Substitutions in a minibinder against a DUF6879 domain-containing protein

Target, a DUF6879 domain-containing protein: MTYAELLDAFEGAHSEVFRLEVQQSYAGVPDPGWEAWKAGRSLPTRTADTDEWLAKTAAKIAAGVRWIRVIVVDWPLDEYLRYALAAYEAHVAVGEKVYVVDRDVDPALASLVDDFWMIDEEFVAIMRFDAEHRPVGPAAPQGPVDKFIARRDLVLANASSLSEWVADHREQLSA

Starting minibinder, the first reference: MSEEERAERRAKKRKFREVYRLWREALEDPDADEDEIDDLLLELFELGSYFSDNPEEGMLGVLMSED

This is the structural model for those sequences.
């Protein structure tokens, strides 16, 4: 699978775009927000006016597409995830539905090891990463889309919204 | 946004598209050095970070844009 195929799927999205994130760090690539976080500086302000991806996300949401992201967290919480959860507030601000789930709340979640995009319950791209957390490109799924629909439904059944999850874990996020 | 900032963004998008083409060509070239392919991909993510906090989403955002 190529980035061009994934791009065509995003452009054709008309009902739902779903992302599962299971990596605990994406720090293998340049990330100015992560560098600011590590330095104790304020995160960059991101909006649909200044961020190309958020502009595209916002346009699809305005057209009626549901845009959903679920972040699976493992404990103890990786510092990159602490940063990422703070950074995802910009996605919520453009209308993306962002959820968090603790892997250990249901034994069925133990097998969730692939990041993926699923578009309109028809197109799935496995997002691959190397041992240094660098993206290596999308791959075609192994098996029918029904397995990915079931994974989405499982994580959503166990997830909290980003704001609810942060409120419930405020002490642990400060540690 | 200043005209200087707008010009920088346009230049970054043009550079991104150039590097993307080179990376795609290198992937299909049986004689291409794997270190060169990796360096091109890292450059794409560096340029993508100018357009989004998530470099991979920054790359997709630029590719979805028309210039």
């Amino acid at each position: 699978m190529t980035y061009a195929e994934l791009l065509d799927a995003f452009e054709g999205a008309h009902s739902e775009v779903f992302r599962l994130e299971v990596q605990q760090s994406y720090a293998g690539v340049p990330d100015p927000g992560w560098e600011a976080w590590k330095a104790g500086r304020s995160l960059p302000t991101r909006t649909a006016d200044t961020d190309e991806w958020l502009a595209k996300t916002a346009a699809k949401i305005a057209a009626g597409v549901r845009w959903i992201r679920v972040i699976v967290v493992d404990w103890p919480l990786d510092e990159y995830l602490r940063y990422a959860l703070a950074a995802y507030e910009a996605h919520v601000a453009v209308g993306e539905k962002v959820y968090v789930v603790d892997r250990d709340v249901d034994p069925a979640l133990a097998s969730l090891v692939d990041d993926f995009w699923m578009i309109d319950e028809e197109f799935v791209a496995i997002m691959r990463f190397d041992a240094e957390h660098r993206p290596v490109g999308p791959a075609a799924p192994q098996g029918p889309v029904d397995k990915f629909i079931a994974r989405r439904d499982l994580v959503l059944a166990n997830a909290s919204s980003l704001s609810e999850w942060v409120a419930d874990h405020r002490e642990q996020l400060s540690a | 946004m200043s005209e200087e900032e707008r010009a920088e963004r346009r230049a970054k998008k043009r550079k991104f598209r150039e590097v993307y083409r080179l990376w795609r060509e290198a992937l299909e070239d049986p004689d291409a050095d794997e270190d060169e392919i990796d360096d091109l991909l890292l450059e794409l993510f560096e340029l993508g970070s100018y357009f989004s906090d998530n470099p991979e989403e920054g790359m997709l955002g630029v590719l979805m844009s028309e210039d």

All structures and outcomes here are computed predictions, and none has been measured in an experiment.

The D53S variant's predicted affinity for the target is maintained. The starting binder has no reliable placement on the target, so there are no old contacts to compare. In the variant, the serine sits in a binder loop, lying against target R46 and hydrogen bonding to it. This brings no clear advantage, and the starting design remains the reference.

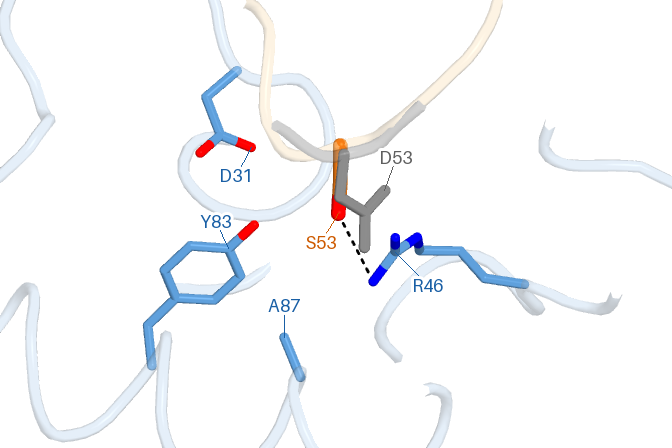
D53S with target D31, R46, Y83 and A87, showing the old side chain in gray, the new one in orange and target residues in blue. Here and below, any dashes link polar atoms that lie close in one sampled model; the text follows the consensus of the predictions, so the two can differ.

The M59L/M64I variant is predicted to bind the target worse. Both substitutions replace flexible methionines in binder helix 3 with branched hydrophobic side chains. Neither variant nor reference settles into a definite position on the target, so contacts cannot explain the loss. Both methionines stay.

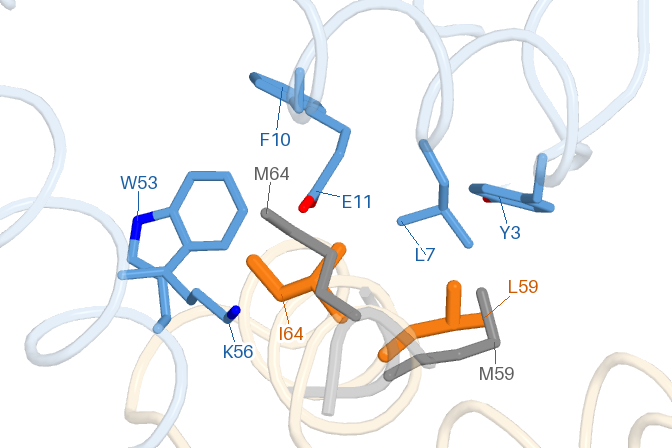
M59L/M64I with target Y3, L7, F10, E11, W53 and K56.

If E56I/G61K goes ahead, the reference is expected to remain the better binder. Helix 3 loses an acid to a branched hydrophobe and gains a long, positive side chain in place of glycine. The binding mode stays uncertain, and the two effects cannot be separated. The pair is dropped.

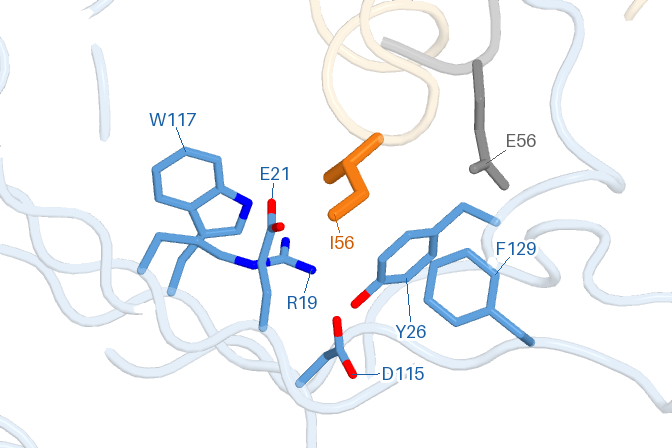
E56I, with the old binder laid onto the new pose, among target R19, E21, Y26, W117 and F129.

Given S49V/F51Y, modelled binding stays level. This helix 2 variant does take up a defined position, with binder V49 against target D31 and P32, and binder Y51 just grazing target R46. These contacts do not amount to an improvement, and the reference is unchanged.

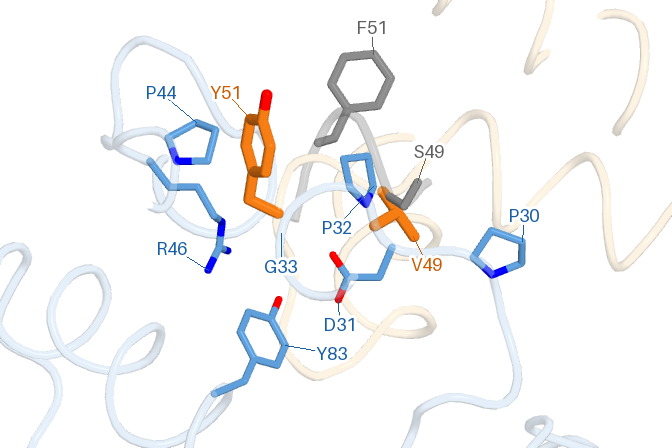
S49V/F51Y, with the old binder laid onto the new pose, among target P30, D31, P32 and R46.

As for L41I/E57A, the binder ends up with weaker predicted binding. Isoleucine moves a branch point closer to the backbone of helix 2, while alanine removes a carboxylate from helix 3. There is no dependable interface to show which matters, and neither is kept.

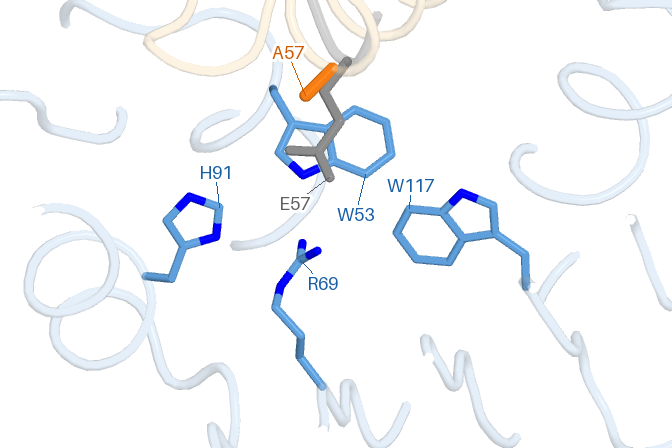
E57A with target W53, R69, H91 and W117.

The K13R/S49A/E56R variant's computed affinity decreases. It exchanges one positive residue for another in helix 1, removes a hydroxyl in helix 2 and reverses a charge in helix 3. Its placement is as uncertain as that of the reference, so no contact accounts for the result. The starting design stands.

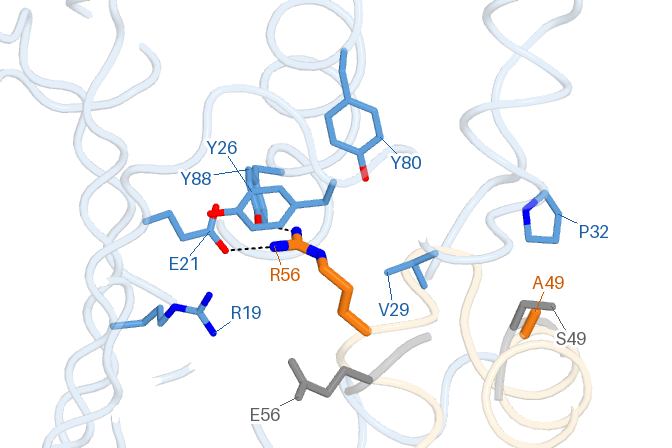
S49A and E56R with target R19, E21, Y26, V29 and P32.

The S49A variant is predicted to bind the target far better. The binder now has a well-defined position, in which A49 of helix 2 rests against target D31 and its backbone hydrogen bonds to target R46. Alanine favors a helix more than serine or valine does, and its small methyl group may let this stretch approach the target closely, which would fit the lack of gain in the variant carrying valine. The same alanine was present in K13R/S49A/E56R, so one or both arginines evidently cancel its benefit. S49A becomes the reference.

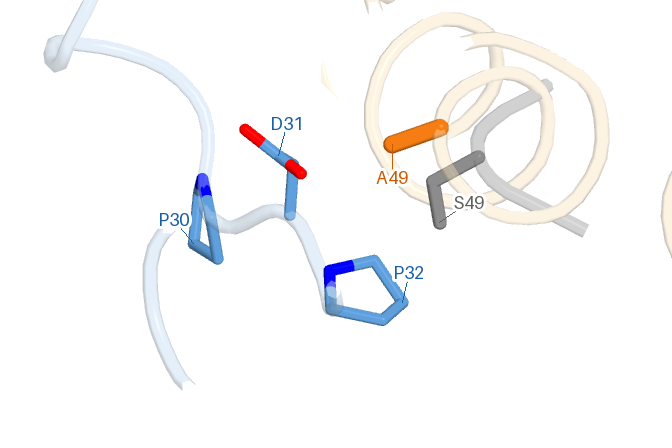
S49A with target P30, D31 and P32.

If A49H/E56D goes ahead, the reference is expected to be the better binder by a wide margin. In the reference, binder A49 meets target D31 and R46, while binder E56 hydrogen bonds to target Y3 and lies against both Y3 and P135. The variant loses its defined placement altogether. Histidine may be too bulky at 49, aspartate may be too short at 56, or both. Neither is carried forward.

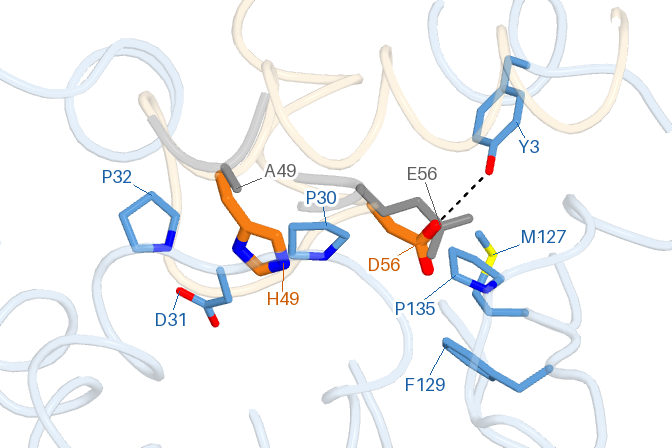
A49H/E56D with target Y3, P30, D31, P32 and P135.

Given Y20F, predicted binding stays level. This helix 1 position makes no lasting contact with the target with either ring, which may be why the hydroxyl is dispensable here. Elsewhere, binder D53 comes to rest against target R46, without a clear benefit. The reference keeps Y20.

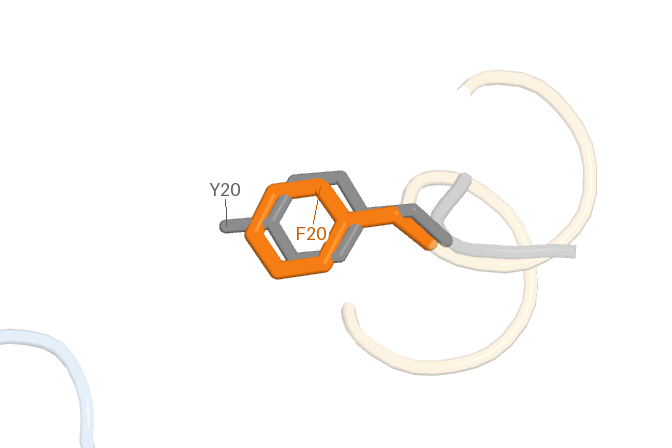
Y20F, with no target residue close enough to be drawn.

As for E56Q/E57D, the binder ends up binding far worse in the prediction, and no longer has a reliable placement. In the reference, binder E56 hydrogen bonds to target Y3. Binder E57 lies against target W53 and W117, hydrogen bonds to W53 and forms a salt bridge with target R69, despite the nearby negative charge of target E21. Both substitutions look conservative, but glutamine removes a charge and aspartate pulls a carboxylate back by one carbon. These helix 3 sites seem to depend on exact charge or reach, though either change could be responsible. Both glutamates stay.

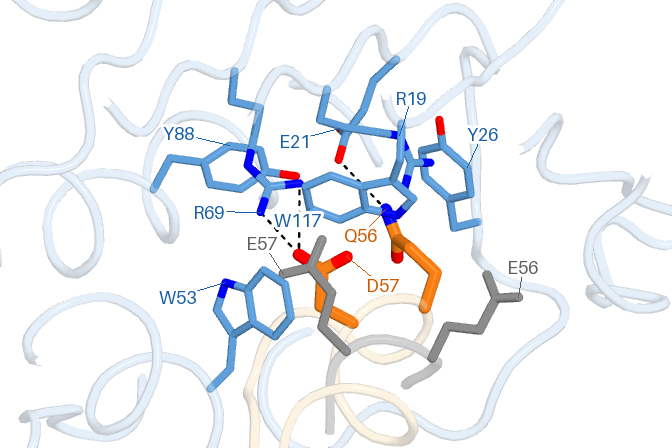
E56Q/E57D with target E21, W53, R69 and W117.

The W23Y/F45L variant's predicted affinity increases. In binder helix 1, Y23 keeps the contact that tryptophan made with target Y3. In helix 2, L45 still lies against target V29 and P135 but gives up phenylalanine's contact with Y3. Binder L41 now reaches target V136, and binder S52 hydrogen bonds to target D51, while binder R9, D53 and S65 lose their packing against target T50, A87 and E52, respectively. Two smaller side chains may let the helices settle more comfortably around target Y3, but neither can be credited alone. Both join S49A in the new reference.

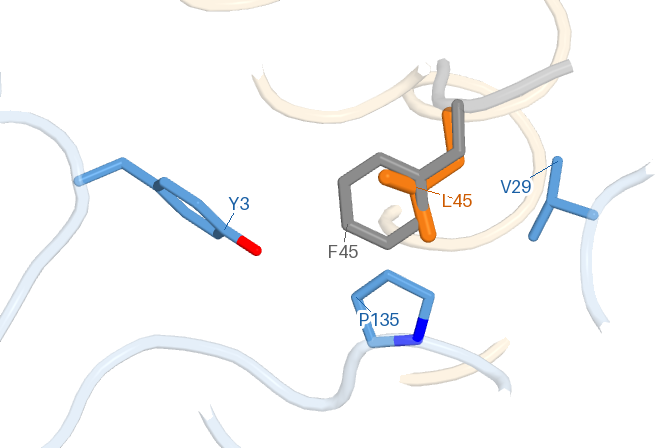
F45L with target Y3, V29 and P135.

The E46I variant is predicted to bind about equally well. Binder E46 in helix 2 only brushes target V29, whereas isoleucine sits against target P30. Binder L42 and D53 gain contacts with target R134 and A87, but the hydrogen bond from binder S52 to target D51 disappears. Added nonpolar contact with this target loop yields no net gain, and E46 stays.

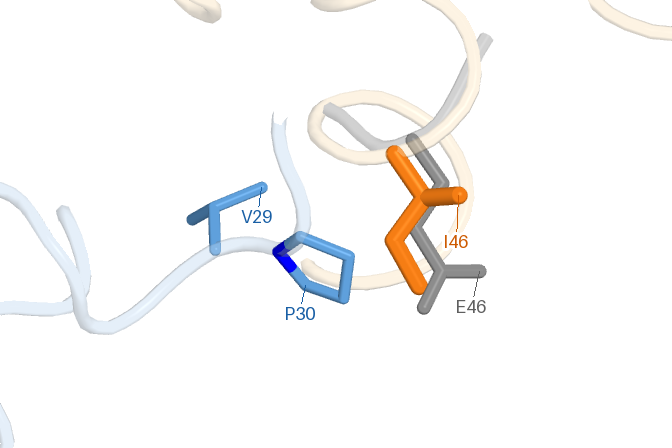
E46I with target V29 and P30.

If R9M/L45F goes ahead, the reference is expected to be matched as a binder. Binder R9 in helix 1 hydrogen bonds to the backbone of target T50 and forms a salt bridge with target E52, and methionine does neither. Phenylalanine at 45 regains target Y3 alongside V29 and P135. Elsewhere, binder Y50 meets target P32 and the backbone of binder F51 bonds to target R46, while binder K13, Y23 and L41 lose packing against target E52, Y3 and V136. Gains and losses may offset each other, and the reference is retained.

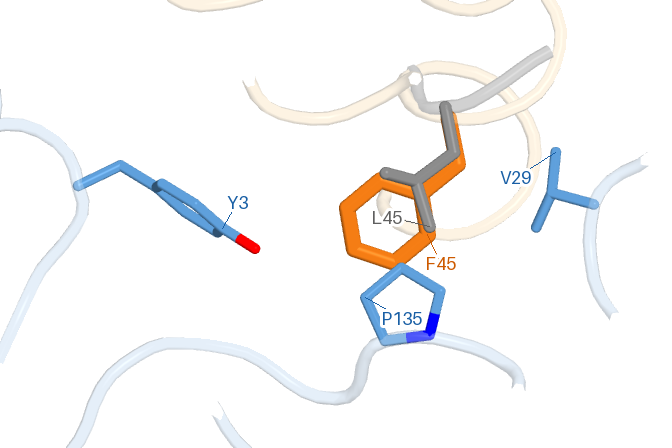
L45F with target Y3, V29 and P135.

Given F51E/L60T, modelled binding drops sharply. In the reference, binder F51 in helix 2 lies against target E52, their backbones hydrogen bonded, and binder L60 in helix 3 sits among target L7, F10 and W53. The variant docks differently, with E51 making no lasting contact and T60 moved to target P32. A small polar threonine probably suits the hydrophobic patch poorly, and a new acid near target D51 and E52 may be repelled. Their shares of the loss are unknown, and both are discarded.

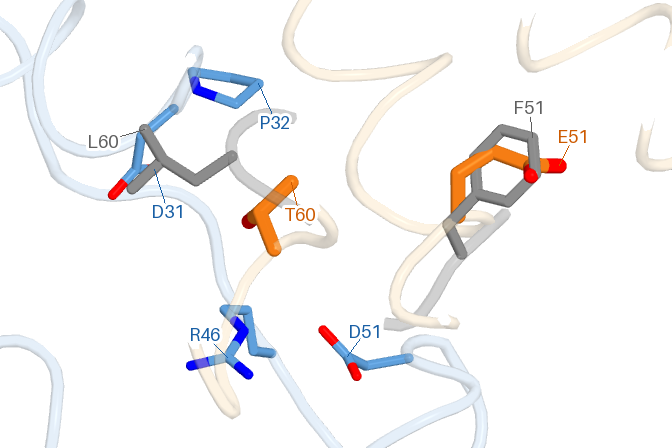
F51E/L60T, with the old binder laid onto the new pose, among target D31, P32, R46 and D51.

As for R6K/F16L/Y50E, the binder ends up with better predicted binding. Positions 6 and 16 in helix 1 have no persistent target contact before or after, and position 50 in helix 2 loses only a glancing one with target R46. Elsewhere, binder Y20 gains a hydrogen bond to the backbone of target A4, and binder D53 and S65 return to target A87 and E52. Binder R9 loses its salt bridge to target E52, binder S52 its hydrogen bond to target D51, and binder L60 its contact with target F10. These contacts do not clearly explain the gain, which may come indirectly from how the helices sit. All three substitutions enter the reference.

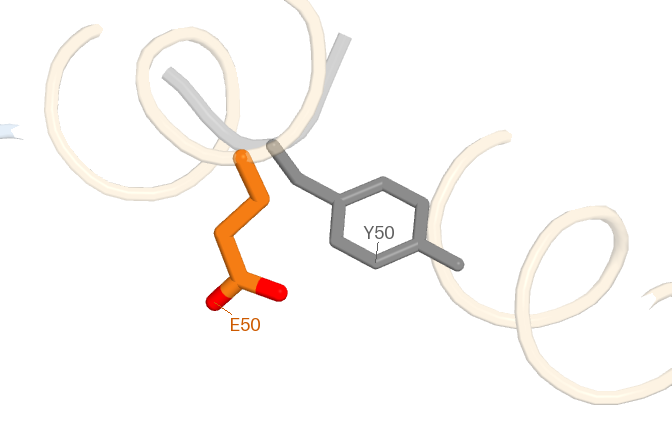
Y50E, with no target residue close enough to be drawn.

The V62F variant's computed affinity is maintained. Valine in binder helix 3 scarcely reaches target E52, while phenylalanine lies against it. Binder R9 regains its packing with target T50 and its salt bridge with E52, and binder D53 hydrogen bonds to target H91, but binder K13 no longer rests against E52. The larger ring seems mostly to redistribute contacts around this target glutamate, and V62 stays.

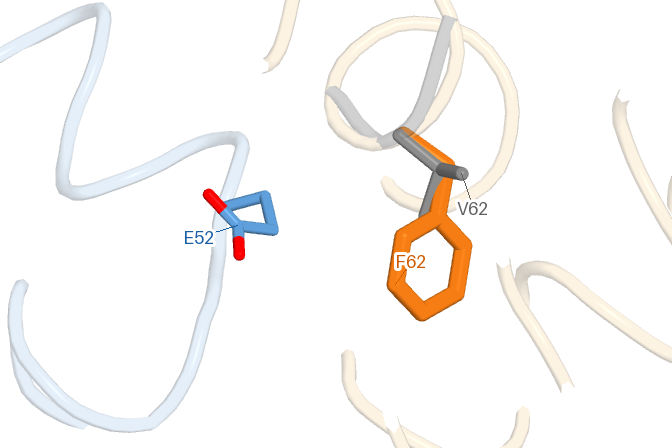
V62F with target E52.

The best design overall is R6K/F16L/W23Y/F45L/S49A/Y50E. It is predicted to bind far better than the start, through a well-defined interface.

Final sequence: MSEEEKAERRAKKRKLREVYRLYREALEDPDADEDEIDDLLLELLELGAEFSDNPEEGMLGVLMSED

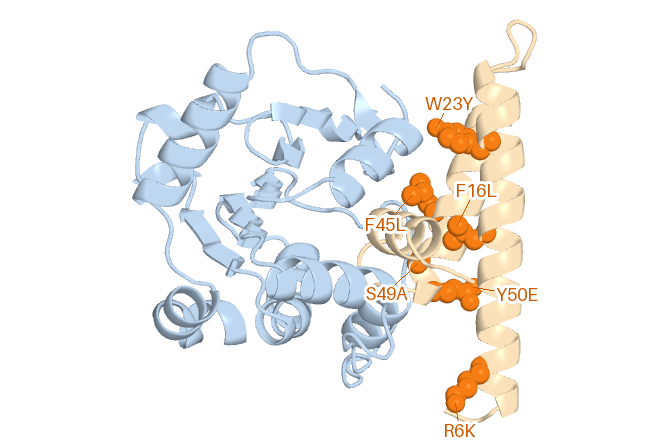
The whole final complex, with the target in pale blue, the binder in pale orange and the side chains that differ from the start as orange spheres.

Against this target, the predictions favor a small, helix-forming residue at binder position 49, next to target D31. Alanine there is the only substitution that gives a large gain by itself. Further along helix 2, they favor hydrophobic side chains, with binder L45 on target V29 and P135 and binder L41 on target Y3 and V136. Leucine at 45 gains in company with tyrosine at 23, although phenylalanine also fits.

In helix 3, the predictions favor keeping both glutamates, binder E56 for target Y3 and P135, and binder E57 for target W53, R69 and W117. Beside them belongs a hydrophobic face, where binder M59 meets target Y3 and binder L60, L63 and M64 together cover target L7, F10 and W53. Other contacts complete the interface: binder S52 and D53 engage target R46, and binder R9, K13, Y20 and Y23 reach target T50, E52, A4 and Y3, respectively.

The changes to avoid are those seen in variants with weaker predicted binding: replacing binder E56 or E57, even conservatively, putting a bulky histidine at 49, or making F51 and L60 polar. Each came with another substitution, so the individual blame is inferred. Larger nonpolar contacts at binder 46 or 62 are tolerated but bring no predicted gain.